The target was an NAD(P)-binding protein from leotiomyceta, possibly one domain of a longer chain, and the starting binder was a 78-residue helical miniprotein. Every structure and every outcome below is computed: a structure prediction model's own rating of each interface, not a laboratory measurement, decided how designs compared, so real binding remains unknown.

Target sequence: MSPSIATLRTDVYGLVSPDALRGSLAGKVALVTGSSRGIGKHIARALAEAGASVAVTGRDEASVKSACADISQHQTPCAPFVADVLNERDLERLVKEVETQLGPIDILILNAGTNMFMPFHLHEADSWWHMMELNVRAPVALTRLVLPGMKQRNSGTILYISSRAALADLPWTTAYNCSKAALLRFAGSLSAELDFLQKRDGFEKNGIQIFSIHPGEINTDLHKTSKPENLRSDAPYVLELLEKLSANRPTFSPQLPAWSVVYLAAGKAPELRGQYVDCTRDLEETARNARASKC
Starting design: GMTEAERETLHKAAEILFLYFMGTGEVSLDYPEQREIIEEIAEANGKTPEEVKQKILDYIRENADHVSPRGLAEVLSR

The predicted pose of the binder on its target:
């Protein structure tokens, strides 16, 4: 008989909480893409509150500086960096500047991304592929720049913000679903590859953690921008369904994915390395279920 | 037996319930529209609402690598 599905969580809890994780990332350097707003900002704040020096990034200088100022009001360390993740020169500069100013990157959170609700036949091809560029190509490119240092130190955490959509045939979001499935498979494949490479390079075991996560359905600016202006005119039935769905469900705290990221980055669930992790499910139970499966 | 029209209506209800589950990770009798759908499925299949919820959880657990609205609807129609 298969293990029960872990308990649903809508907010921080027990071991996945500020109180339990304060100081757990002391001395670490974290880079969080798309961290000037939304879930990325909450993740950056939680990492800083856990003791990490955090690079806050985004395209808009004012937004990045404002987010960093807000995070610093709680006497937590962060620094602002302006970059367009779709620009490879920006990514090269970003990594160099973060490492010069804060130190070698220990924690990389690939959060920048977008979604769009539109029936496939109405979704323009360039817009569809742009989502693949932002959600897949950009995080892979940044990983390529950061990973060599982590390999040399045999230490680090790389975490991709994926989605439950990676595993489900959800209508209206074909580009998003494909992009998040790609991240899930890339993370698992890279994790397996590193298990071979780090032992070949003389380490006792692979010290690099890689995760893909579902953060929960959080009401942020991404949620608002995923409904294009022409959705109501071109496909009103989609908008009507989305409004119905959002009115009849629990509210999820952005603190839940934020402190789940801290919990994972702190090494609290080594059993989950290389796997997809649903932050709306109790992580201690999830880790326990993973340990039982290996026996 | 159930007519083709009744079966189609039940399948559409199950597909909507799938979307609720994928949004939050659960379905709940606390929300009127979800309750109405769950009770409709339960009555059509001679089950309790709790049994319908359990069938959803079982489907998700057994198909964790790939789930779909149609897949859930097929399970709930049995």

In the starting model, the binder's helix 1 lay against the target. Binder L19 and Y20 packed on target L245, Y20 also reached N248, and M22 packed on R164, A168 and L170. At the end of that helix, T24 packed on R249, P250 and F252, and in the loop that follows, E26 packed on L8. Y31 touched N248 and R249, while E33 in helix 2 formed a salt bridge with K244. A second loop, residues 66 to 68, ran along target residues 167 to 169, with H66 hydrogen-bonded to D169. This design served as the first template.

The first design carried A64P+V67T, both in the loop before helix 4, and its predicted affinity was higher than the template's. V67 had paired its backbone with L167 and D169 and packed on A168. T67 kept the backbone pairing, and its side chain added a hydrogen bond to the backbone of L167. Residue 64 barely touched L167 before or after. The added polar contact may have helped, though the proline was not tested separately. This design became the template.

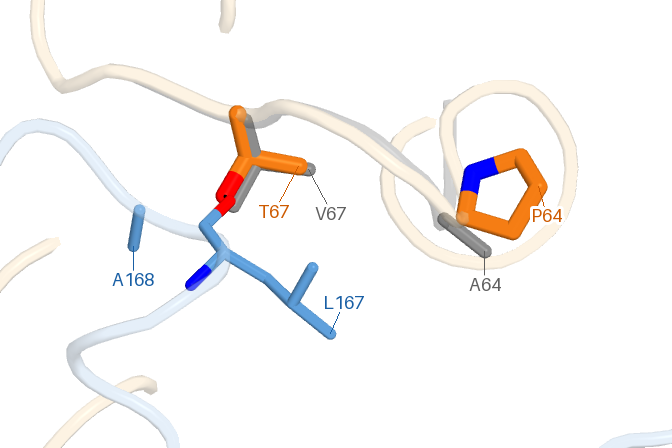
Close-up of V67T and A64P beside target residues L167 and A168, with the old side chains in gray, the new ones in orange and the target in blue. Throughout, dashed lines are the polar contacts of just the one model drawn; the text goes by what most predictions agree on, which may be fewer bonds.

L19Q+T24D, both in helix 1, left predicted affinity about unchanged, so the template stayed. Q19 kept its packing on L245, lost P171 and gained a hydrogen bond to R249. D24 formed a salt bridge with R249 and still packed on P250 and F252. The binder also shifted, and M22 lost its backbone hydrogen bond to R164. The new polar contacts were perhaps offset by such losses.

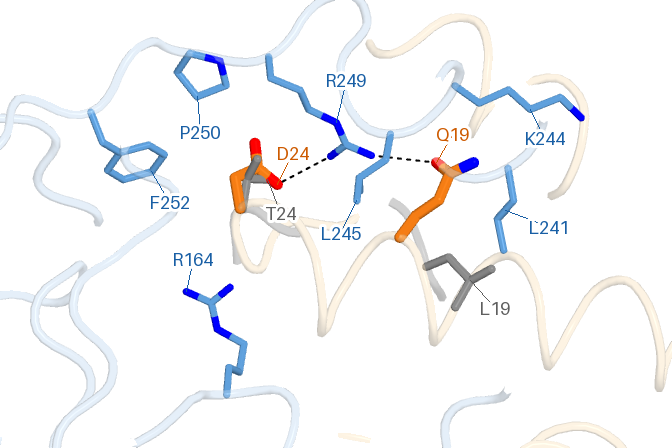
Close-up of T24D and L19Q near target residues R164, L241, K244, L245, R249, P250 and F252.

E26A+P69D, in the loop after helix 1 and at the start of helix 4, was a poorer predicted binder than the template, which was kept. E26 had packed on L8, whereas A26 hardly reached it. P69 had packed on D169, and D69 made no steady contact there. An aspartate facing another aspartate would be expected to be repelled, but the shortened side chain at 26 may have contributed too.

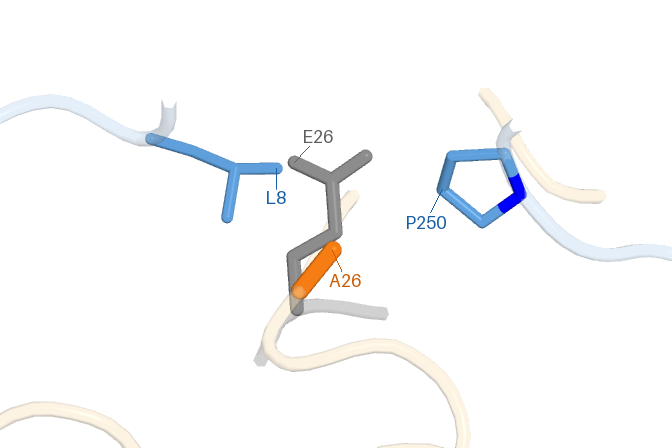
Close-up of E26A next to target residues L8 and P250.

E26K+D65E was strongly disfavored by the calculation, and the template was unchanged. E26 had packed on L8, and D65, in the loop before helix 4, had only grazed L167. The model placed neither new side chain reliably, so the contacts cannot explain the drop. D65E preserves charge, while E26K reverses it near the target's R249 and R281, which makes position 26 the likelier source of trouble.

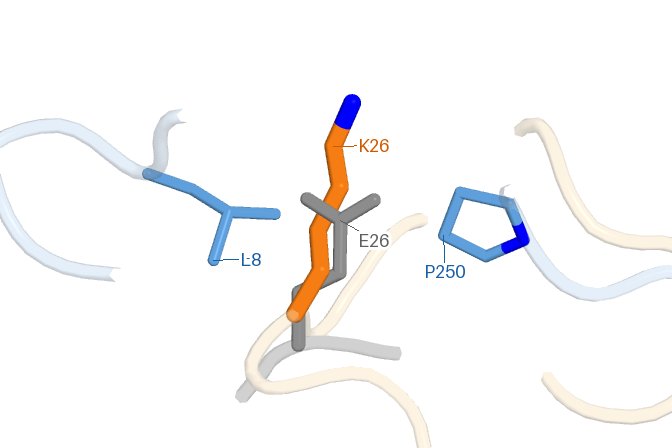
Close-up of E26K next to target residues L8 and P250.

A14Q+T24S, both in helix 1, was predicted to stabilize the complex relative to the template, and it became the new one. Residue 14 made no steady contact before or after. T24 had packed on R249, P250 and F252; S24 kept only P250 but used its side chain to hydrogen-bond the backbone of R249. The binder shifted again, and E15 now packed on L241 and formed a salt bridge with K244. That pairing of opposite charges may account for part of the gain, but which mutation brought it about is unclear.

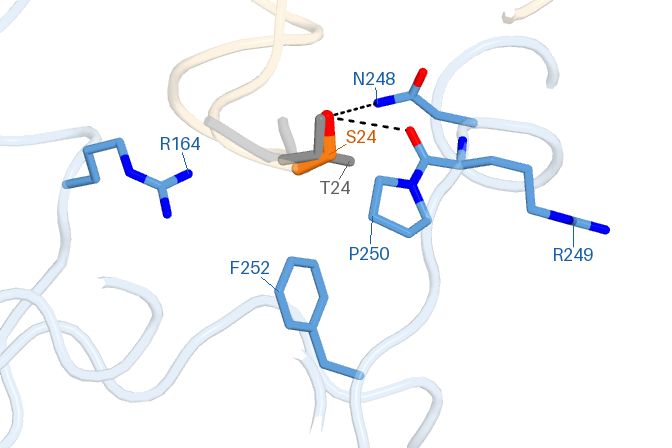
Close-up of T24S near target residues R164, N248, R249, P250 and F252.

L19Q+T67F, in helix 1 and the loop before helix 4, was predicted to be very harmful, and the template stood. In this template L19 packed on K244 and L245 and made a backbone hydrogen bond to N248; Q19 kept only L245. F67 retained the backbone pairing with L167 and D169 and packed on both L167 and A168. Elsewhere, E15 lost its salt bridge with K244. The bulk of phenylalanine may have been hard to fit against this stretch of the target, even though its own contacts looked sound.

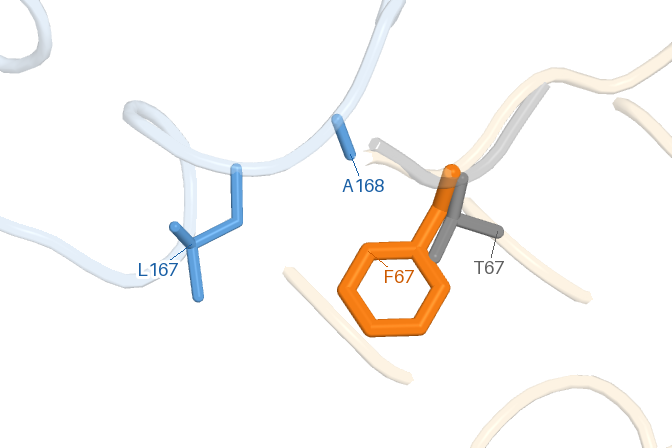
Close-up of T67F against target residues L167 and A168.

F18L+M22I, both in helix 1, had far lower predicted affinity than the template, which was retained. F18 had packed on F117, L241 and L242; L18 kept L241, lost F117 and L242, and touched L170 and P171 instead. M22 had packed on F117, L170, Y176 and L245, and I22 lost only Y176. Swapping the aromatic ring for a smaller side chain probably filled the hydrophobic pocket less well.

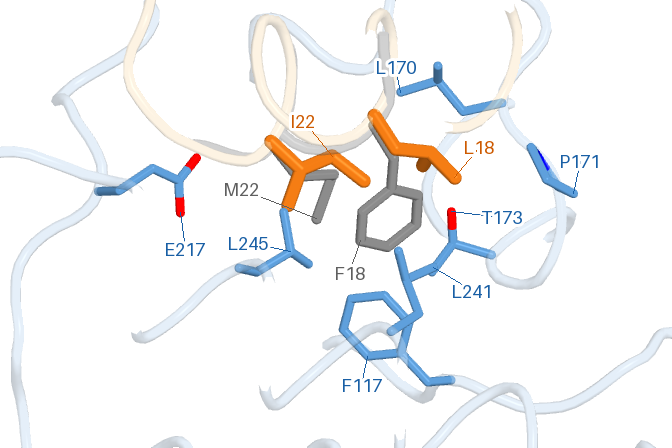
Close-up of M22I and F18L among target residues F117, L170, P171, T173, E217, L241 and L245.

F21Q+G23N, again in helix 1, was predicted to destabilize the complex severely, so the template did not change. F21 had packed on R164, L167, A168 and L170; Q21 lost L167 but gained a backbone hydrogen bond to R164. G23 had made its own backbone hydrogen bond to R164. N23 lost that and instead packed on L245 and R249, with side-chain hydrogen bonds to R249 and to the backbone of L245. A polar side chain at 21 suits its greasy neighbors poorly, which may have outweighed the added hydrogen bonds.

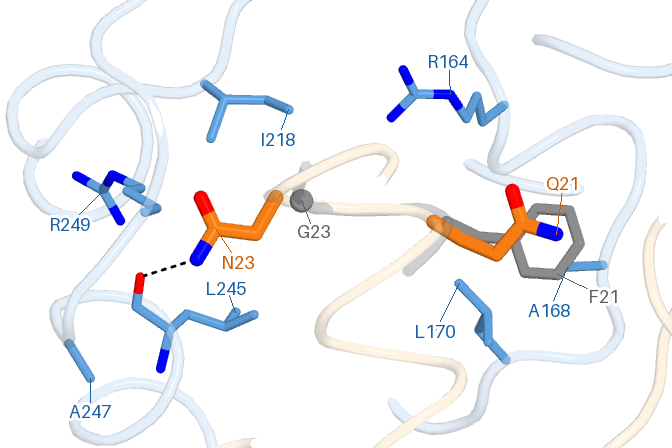
Close-up of F21Q and G23N near target residues R164, A168, L170, I218, L245, A247 and R249.

E26N+Y31R, in the loop between helices 1 and 2, was a poorer predicted binder, and the template was kept. N26 barely touched L8, on which E26 had packed. Y31 had packed on R249 and P250; R31 gave up both for N248, packing on it and hydrogen-bonding its backbone. Losing the tyrosine's aromatic surface is one plausible cause.

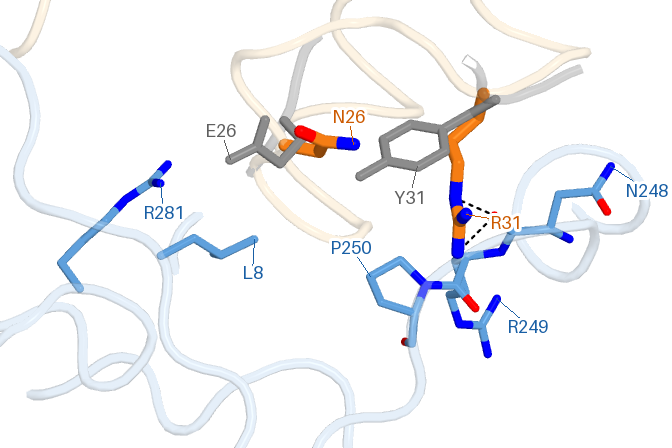
Close-up of Y31R and E26N near target residues L8, N248, R249, P250 and R281.

E15D+L19A, both in helix 1, was disfavored by the calculation, leaving the template in place. D15 still packed on L241 but no longer formed the salt bridge with K244. A19 kept L245 and lost both K244 and the backbone hydrogen bond to N248. Both side chains became shorter, which probably left them less able to reach the target.

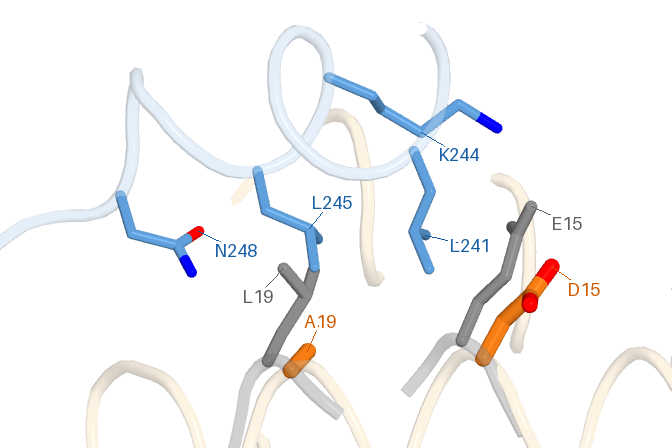
Close-up of L19A and E15D beside target residues L241, K244, L245 and N248.

F21W+I37Y, in helices 1 and 2, was a much poorer predicted binder than the template, which stood. W21 packed on the same four residues as F21: R164, L167, A168 and L170. I37 had made no steady contact, while Y37 gained a hydrogen bond to K244. These local contacts do not explain the large drop; the greater size of tryptophan may have strained the fit.

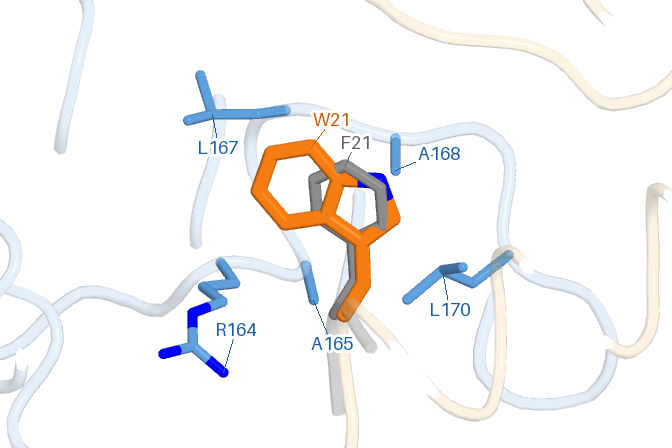
Close-up of F21W against target residues R164, A165, L167, A168 and L170.

F21Y+E26L, in helix 1 and the loop after it, was favored by the calculation over the template and replaced it. Y21 packed on the same four residues as F21. L26 kept L8 and added P250. Nearby, Y20 gained a hydrogen bond to R281. Leucine is a natural partner for a leucine and a proline, so the change at 26 plausibly helped, though the two mutations were never separated.

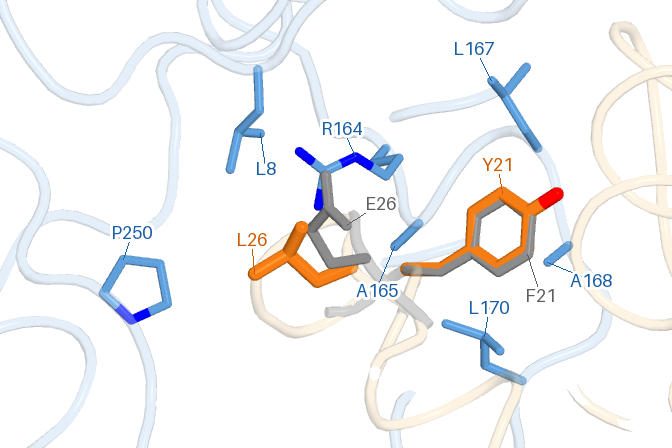
Close-up of F21Y and E26L near target residues L8, R164, A165, L167, A168, L170 and P250.

Q14F+H66L, in helix 1 and the loop before helix 4, had lower predicted affinity, so the template stayed. Q14 had packed on P171, and F14 reached W172 and L241 as well. H66 had both packed on D169 and hydrogen-bonded to it; L66 packed on A168 and D169 without the hydrogen bond. Leucine cannot replace that polar contact, which may have cost more than the extra packing at 14 returned.

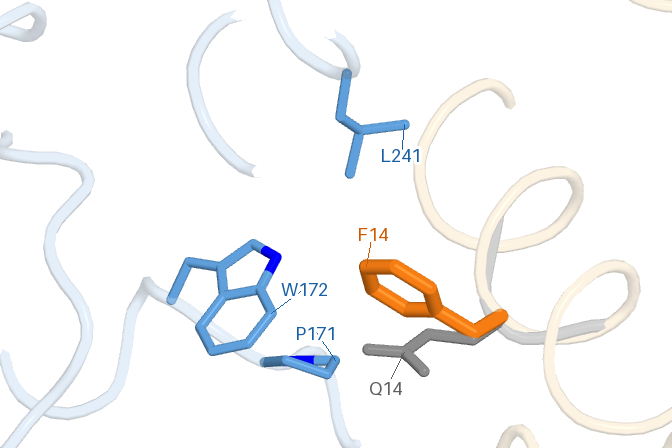
Close-up of Q14F near target residues P171, W172 and L241.

Y21K+G23A, both in helix 1, was predicted to be severely harmful, and the template was retained. Y21 had packed on R164, L167, A168 and L170, and G23 had made a backbone hydrogen bond to R164. Neither replacement was placed reliably, so no contacts can be read. A lysine at 21 would bring positive charge toward R164, a likely source of repulsion.

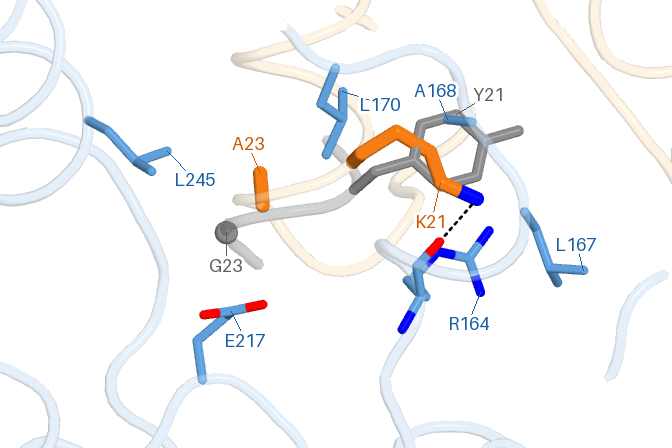
Close-up of Y21K and G23A near target residues R164, L167, A168, L170, E217 and L245.

F18Q+L26R, in helix 1 and the loop after it, was far less favorable by prediction, and the template remained. F18 had packed on F117, P171, L241 and L242. Q18 kept P171 and L241 and hydrogen-bonded the backbone of P171, but lost the other two. R26 held L8 and lost P250. Polar side chains in two hydrophobic spots probably explain much of the drop.

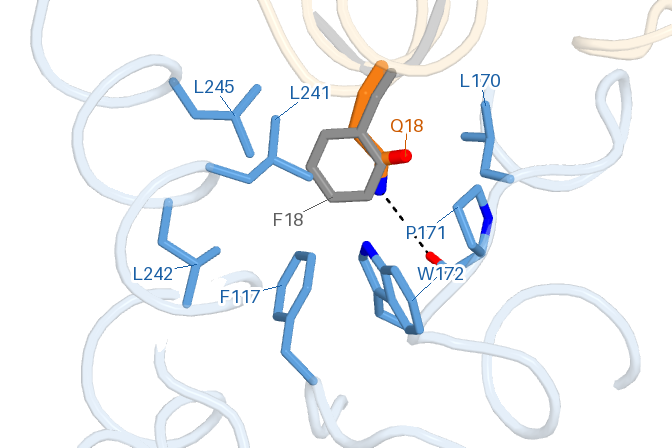
Close-up of F18Q among target residues F117, L170, P171, W172, L241, L242 and L245.

The best design overall was therefore the one that introduced F21Y+E26L, which also carried A64P, V67T, A14Q and T24S. Its predicted affinity was far higher than that of the starting design, and its modelled interface was confident.

Final design: GMTEAERETLHKAQEILFLYYMGSGLVSLDYPEQREIIEEIAEANGKTPEEVKQKILDYIRENPDHTSPRGLAEVLSR

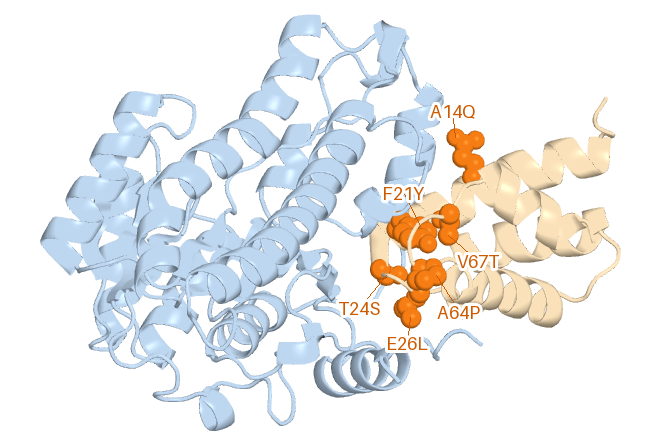
The whole final complex, with the target in pale blue, the binder in pale orange and the side chains that differ from the start shown as orange spheres.

Because every design paired two mutations, these lessons are what the predictions favor, not proven single effects. Helix 1 carries most of the interface. Position 18 favors phenylalanine, set among F117, P171, L241 and L242; leucine and glutamine both appeared in much poorer designs. Position 21 favors a phenylalanine-sized aromatic ring over R164, L167, A168 and L170, with tyrosine accepted and tryptophan, glutamine and lysine all in poor company. Position 19 seems to favor leucine against K244 and L245, although glutamine was once neutral. E15 is best kept long and negative to pair with K244, and G23 is best left as glycine.

Around the loops, position 26 favors a hydrophobic side chain facing L8 and P250; alanine, asparagine, lysine and arginine all featured in losing designs. Position 24 suits a small polar residue, and Y31 is best kept aromatic beside R249 and P250. Near D169, the predictions favor keeping H66 and P69, with threonine rather than phenylalanine at 67. The main things to avoid are positive charge near R164, R249 and R281, negative charge near D169, and polar or oversized replacements in the hydrophobic core of helix 1.